The binder covered a stretch of β-sheet, together with neighbouring loops and a helix, on a SnoaL-like domain-containing protein from Alphaproteobacteria.

Target sequence: MADIRDITAAYVAAFDARDLDKVSRFFAEDFELTDPKVSALSPKRDVIAYIKELFDANDNLSFVAHRILADSNASVIHFTLTLGETVLDGVDLITWDGEQMTSMHAYLVPRS

Starting binder sequence: KNSFAEEFAEFFKGKGEGESEEMLEYNERQKRAAEDQLRFLRERREEIKRRAEKGKMNKEEMEEKLEFLDEAEEIIEEFLEKMEEAEEEIMKKQ

The predicted pose of the binder on its target:
Amino acid sequence: MADIRDITAAYVAAFDARDLDKVSRFFAEDFELTDPKVSALSPKRDVIAYIKELFDANDNLSFVAHRILADSNASVIHFTLTLGETVLDGVDLITWDGEQMTSMHAYLVPRS
Amino acid sequence: KNSFAEEFAEFFKGKGEGESEEMLEYNERQKRAAEDQLRFLRERREEIKRRAEKGKMNKEEMEEKLEFLDEAEEIIEEFLEKMEEAEEEIMKKQ
Repeated sequence: MADIRDITAAYVAAFDARDLDKVSRFFAEDFELTDPKVSALSPKRDVIAYIKELFDANDNLSFVAHRILADSNASVIHFTLTLGETVLDGVDLITWDGEQMTSMHAYLVPRS
Repeated sequence: KNSFAEEFAEFFKGKGEGESEEMLEYNERQKRAAEDQLRFLRERREEIKRRAEKGKMNKEEMEEKLEFLDEAEEIIEEFLEKMEEAEEEIMKKQ
């Protein structure tokens, strides 16, 4: 039985590696993403395109989880996202249906 | 000079430079969303307790879920404080 904490960590690793194919496999077809730039972006195809633009725009990207909380159908990631020389502190709230994400809400602030 | 994490990562890196007003509006939206999440987590806590009282969840499972909710609330509350600090920094730069 897959542990939501382990699946969330695998997502973090895929994103940090800028591996769009692996990242996309975590998303349910009707996945919705909300972050500073988008609100309830859906379906999965549109989210993948959005993430691709982020990866393409940032040669120096890292995504580091400091803490992962997990329950049977939800997880929380407290992380640092680096985009070039800019460092952001962030939180992802994720809902899961089995091994696929159904929603993510990301909160970001600059780290000064 | 462009401080404050280079105008909040030049409004999420590369999408042009955000005006302070736009960053304030974004920050307000995420603060309200975080407050809504806190309310939702608190409601979920009460639901977990009710399910355990009805015998639909054993005590160990209840305690694990309540601990997850406690930790999630703590992280979100800490982040609300950071959002308040970010708001103050944006207003000082105007």

The target's strands presented the hydrophobic L69, V76, V91, L93, Y107 and V109, bordered by the charged R67, D71 and D89. The binder, a 94-residue miniprotein, laid its third helix across this surface, while its first two helices reached toward L108 and the loop bearing P36 and K37. All structures and binding changes described here were computed, and none was confirmed by measurement.

## Step 1: Position 71

The first substitution was E to V at position 71, in the binder's third helix, where the glutamate formed a salt bridge with target R67 and rested against L69. Carrying it, the binder was predicted to attach far less firmly.

Valine touched both target residues but offered no charge, and binder I75 lost contact with L69. Hydrophobic contact was apparently a poor substitute for pairing with the arginine.

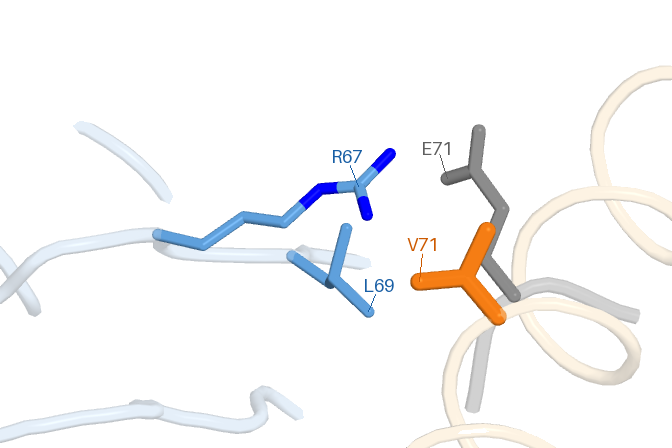
E to V at position 71 beside target R67 and L69, with the old side chain gray, the new one orange and target residues blue. In every panel, a dashed line is a polar contact in that particular model; the discussion ignores those that don't recur across predictions.

## Step 2: Positions 26, 30 and 72

This step combined Y to I at position 26, Q to K at position 30 and A to W at position 72. In the second helix, Y26 lay against target P36, and both it and Q30 hydrogen-bonded to the backbone of L108. In the third, A72 grazed L69 and V76. The variant brought a large predicted loss of affinity.

No reliable bound arrangement emerged. Disrupted hydrogen bonds or crowding by tryptophan could each have been responsible.

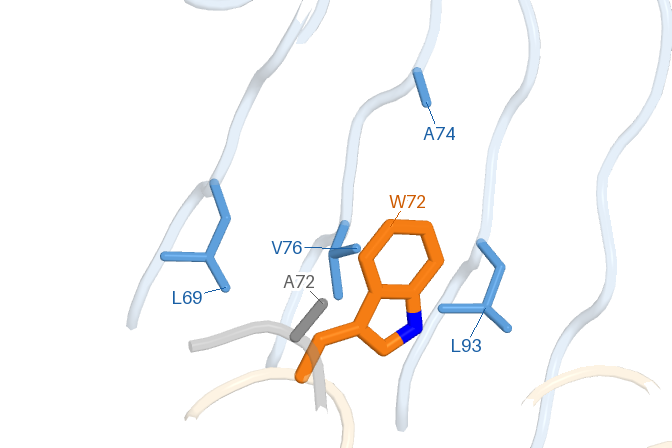
A to W at position 72, with target L69, A74, V76 and L93.

## Step 3: Positions 26, 79 and 83

The substitutions were Y to V at position 26, F to A at position 79 and M to L at position 83. Y26 met target P36 and L108, F79 spread over D89 to V91 and Y107 to V109, and M83 touched Y107 and V109. Set against the running best, the variant's predicted binding was far inferior.

The shorter side chains kept little contact, and the binder shifted, losing its salt bridges to target D71 and D89. Emptying the broad contact at position 79 was a plausible cause, though it was not isolated.

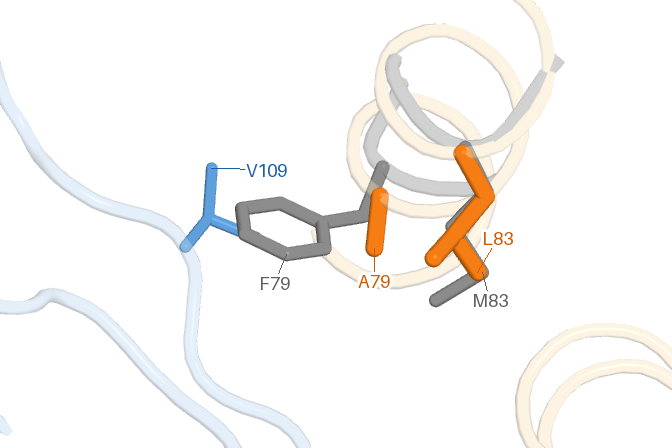
F to A at position 79 and M to L at position 83 near target V109, with the old binder overlaid on the new pose.

## Step 4: Positions 8, 34 and 83

Here the changes were F to M at position 8, A to S at position 34 and M to L at position 83. F8, in the first helix, touched target L108, A34 sat against Y107, and M83 met Y107 and V109. With these applied, binding was expected to fall sharply.

The binder could not be placed with confidence. Two substitutions bordered target Y107, so disturbed packing there was one possible explanation.

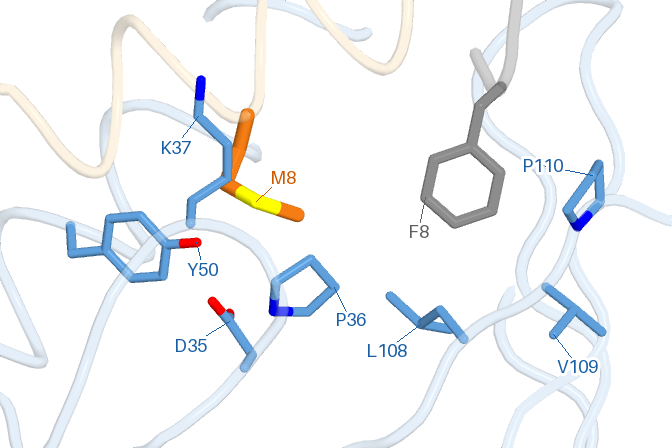
F to M at position 8, overlaid on the earlier pose, near target P36, K37, Y50 and L108.

## Step 5: Position 11

The substitution F to M at position 11 replaced a first-helix ring that only brushed target K37. The predicted outcome was essentially unchanged affinity.

Methionine settled against K37, but packing on a flexible lysine at the rim probably offered little.

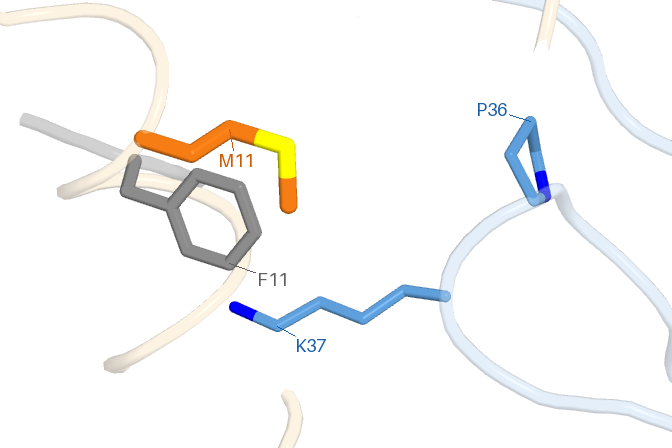
F to M at position 11, with target P36 and K37.

## Step 6: Position 82

Next came K to F at position 82, where the third-helix lysine paired with target D89 and leaned on V109. With phenylalanine present, the binder's hold was predicted to loosen greatly.

The ring barely reached target H78 and V109. The salt bridge was gone, but the cost may instead have come from placing a bulky, rigid hydrophobe beside the charged D89.

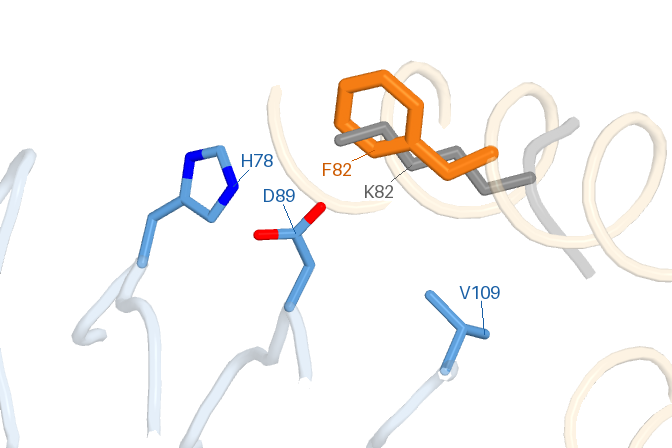
K to F at position 82, with target H78, D89 and V109.

## Step 7: Positions 5, 8 and 68

This variant had A to V at position 5, F to L at position 8 and F to H at position 68. A5 had no steady partner, F8 touched target L108, and F68 covered L69, A70, D71, A74 and V76. Carrying all three, the binder was predicted to attach much less firmly.

No dependable complex was modelled. A polar histidine may have suited the largely hydrophobic patch under F68 poorly, although the other substitutions could have contributed.

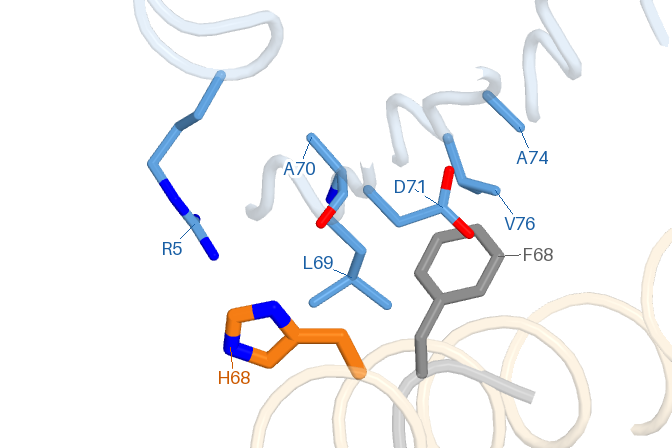
F to H at position 68, with target L69, A70, D71, A74 and V76.

## Step 8: Position 5

The substitution A to S at position 5 altered a first-helix residue with no consistent target contact. Predicted affinity remained about level.

Serine touched L54 on the target's helix, but so small and polar a side chain presumably buried little hydrophobic surface.

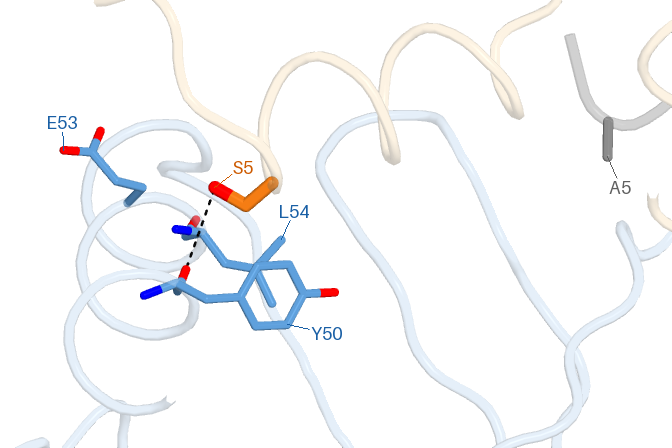
A to S at position 5 near target Y50, E53 and L54, with the old binder overlaid on the new pose.

## Step 9: Position 65

The change was K to H at position 65, where the third-helix lysine formed a salt bridge with target D71. Compared with the running best, the variant's predicted binding was far superior, and it became the new running best.

Histidine both hydrogen-bonded to D71 and packed against it, while binder F79 traded contact with target L108 for H78. A compact ring has less freedom to lose on binding than a lysine, which may have made it the better partner for this aspartate.

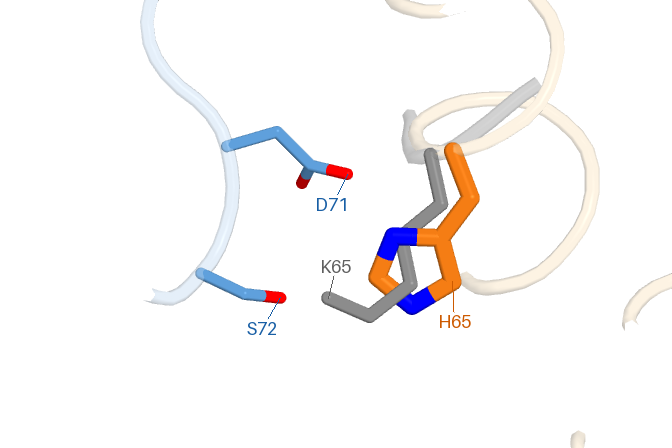
K to H at position 65, with target D71 and S72.

## Step 10: Positions 7, 34 and 89

This step joined E to K at position 7, A to S at position 34 and E to D at position 89. Binder E7 formed a salt bridge with target K37, A34 rested on Y107, and E89 skimmed S112. With these applied, binding was computed to drop steeply.

K7 and S34 scarcely touched their partners, and the new aspartate had no steady contact. Facing target K37 with a like charge and setting a hydroxyl against Y107 were both plausible penalties.

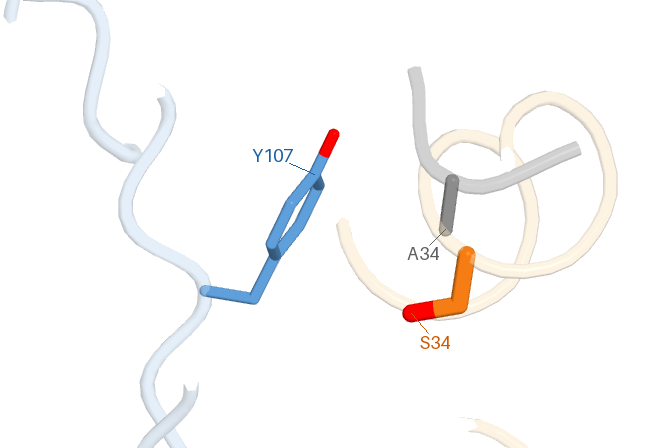
A to S at position 34, with target Y107.

## Step 11: Positions 4, 7 and 71

The substitutions were F to Y at position 4, E to L at position 7 and E to D at position 71. F4, in the first helix, lay against target K37 and Y50, while E7 paired with K37 and E71 with R67. The predicted result was a loss of affinity.

The binder shifted, bringing Y4 and L7 onto target P110 and letting Y4 hydrogen-bond to S112. The new aspartate kept the bridge to R67, so the loss may have reflected the displaced first helix and its broken pairing with K37.

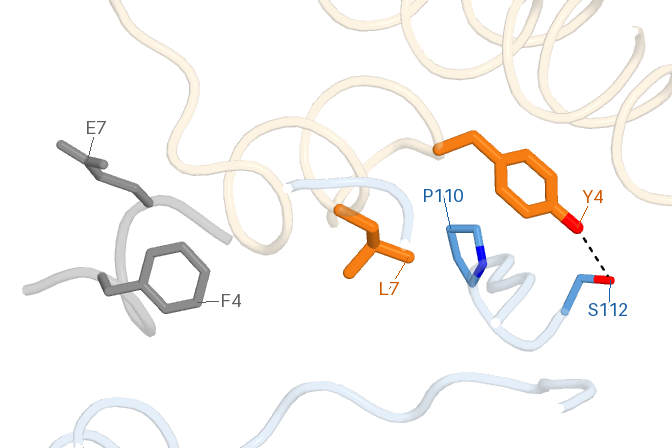
F to Y at position 4 and E to L at position 7 near target P110 and S112, with the old binder overlaid on the new pose.

## Step 12: Positions 8, 37 and 79

This variant carried F to A at position 8, Q to H at position 37 and F to M at position 79. F8 touched target K37, L83 and L108, second-helix Q37 met L93, and F79 spanned H78, D89 to V91, Y107 and V109. Given these changes, the binder's hold was predicted to tighten, and all three passed into the running best.

A8 only grazed target L88, H37 stayed on L93, and M79 kept the ring's partners except H78. Binder Q30 gained packing on target Y107, and A33 a backbone hydrogen bond to it. Trimming the two rings may have let the second helix seat more closely, but no substitution could be credited alone.

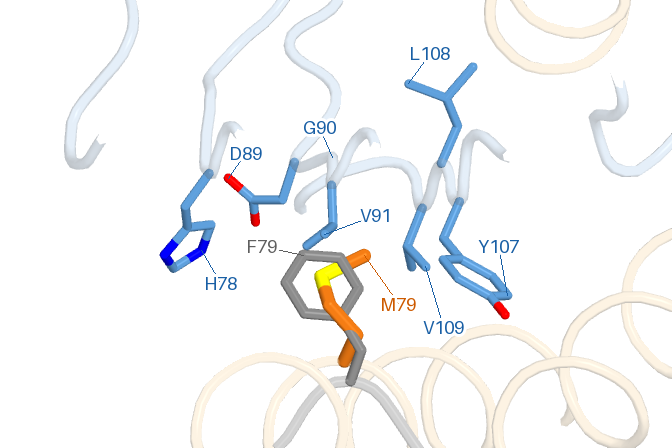
F to M at position 79, with target H78, D89 to V91 and Y107 to V109.

## Step 13: Position 72

The substitution A to L at position 72 enlarged a residue that lightly touched target L69 and V76. Carrying leucine, the binder was predicted to attach less firmly.

Leucine packed on V76, but the distant N-terminal contacts rearranged, with binder N2 losing target K37 and F4 leaving P36 and L108. The extra bulk may have tilted the binder, consistent with the earlier tryptophan variant.

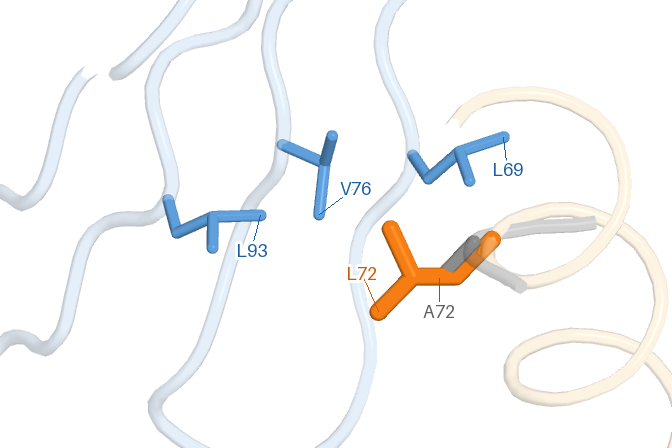
A to L at position 72, with target L69, V76 and L93.

## Step 14: Position 82

The substitution K to A at position 82 removed the lysine that bridged to target D89 and touched V109. Predicted affinity stayed about the same, and the running best kept its lysine.

Alanine retained only the V109 contact. The salt bridge therefore seemed dispensable, suggesting that phenylalanine's earlier penalty arose from the ring itself.

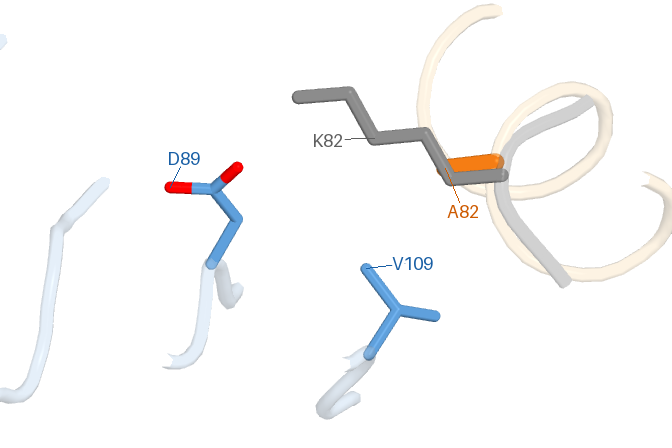
K to A at position 82, with target D89 and V109.

## Step 15: Positions 29, 33 and 71

This step combined R to P at position 29, A to V at position 33 and E to F at position 71. In the second helix, R29 brushed target P36 and K37, and A33 nestled against Y107 with a backbone hydrogen bond. E71 paired with R67. Against the running best, predicted binding was far inferior.

No trustworthy placement was found. Proline could have broken the helix, valine could have crowded Y107, and phenylalanine could not supply a charge for R67.

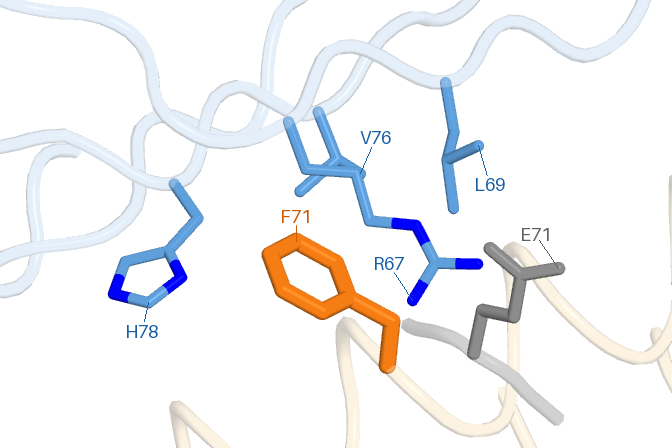
E to F at position 71, with target R67, L69, V76 and H78.

## Step 16: Positions 7, 29 and 37

The changes were E to V at position 7, R to Q at position 29 and H to Y at position 37. E7 paired with target K37, R29 grazed P36 and K37, and binder H37 rested on L93. With these applied, binding was expected to decline sharply.

Tyrosine stayed on L93, but V7 and Q29 had no steady contacts, and binder N2 and F4 lost backbone hydrogen bonds to target K37 and Y50. As in the other position 7 variants, losing the pairing with K37 may have unsettled the first helix.

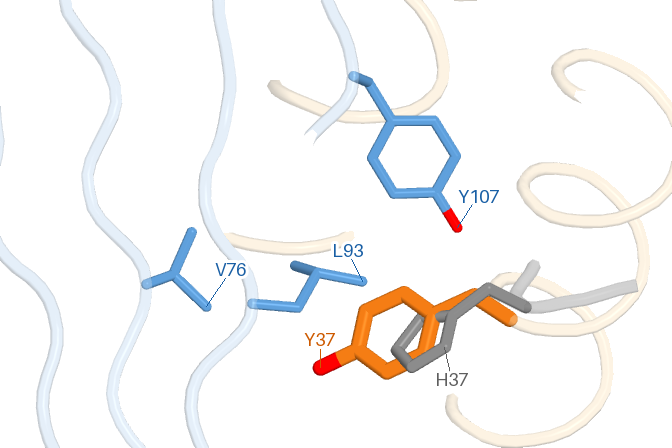
H to Y at position 37, with target V76, L93 and Y107.

## The resulting design

The best design overall came from step 12. It carried K to H at position 65, F to A at position 8, Q to H at position 37 and F to M at position 79. Its interface was modelled with confidence, and its predicted binding far exceeded that of the start.

Final binder sequence: KNSFAEEAAEFFKGKGEGESEEMLEYNERQKRAAEDHLRFLRERREEIKRRAEKGKMNKEEMEEHLEFLDEAEEIIEEMLEKMEEAEEEIMKKQ

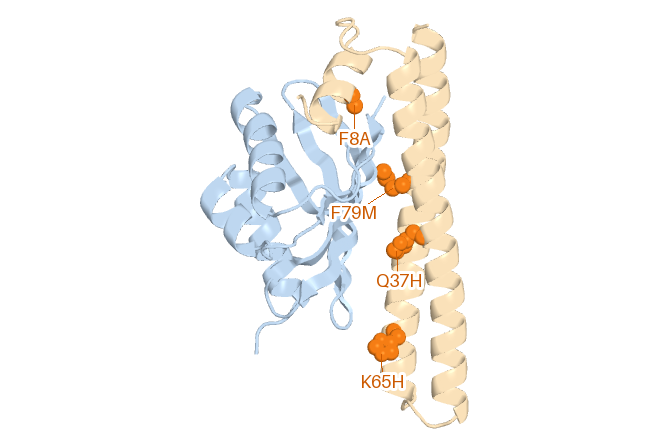
The final complex, with the target pale blue, the binder pale orange and side chains that differ from the start as orange spheres.

## What the target wanted

The predictions favored a hydrophobic third-helix face on the target's sheet: F68 over L69 and V76, I75 and I76 over V91 and L93, and M79 and M83 over Y107 and V109. They also favored alanines at binder positions 33 and 34 against Y107, with Y26 on P36, Q30 hydrogen-bonded to the L108 backbone, and histidine at 37 on L93. Most of these preferences rested on modelled contacts or combined substitutions.

At the rim, single substitutions supported histidine at binder position 65 for target D71 and an acid at 71 for R67. Combined variants suggested keeping an acid at 7 for K37. Binder positions 5 and 11 tolerated the modest changes tried, and position 8 needed no ring. The predictions argued against bulk at 72, an aromatic ring at 82 and, less certainly, alanine at 79, serine at 34 or proline within the second helix.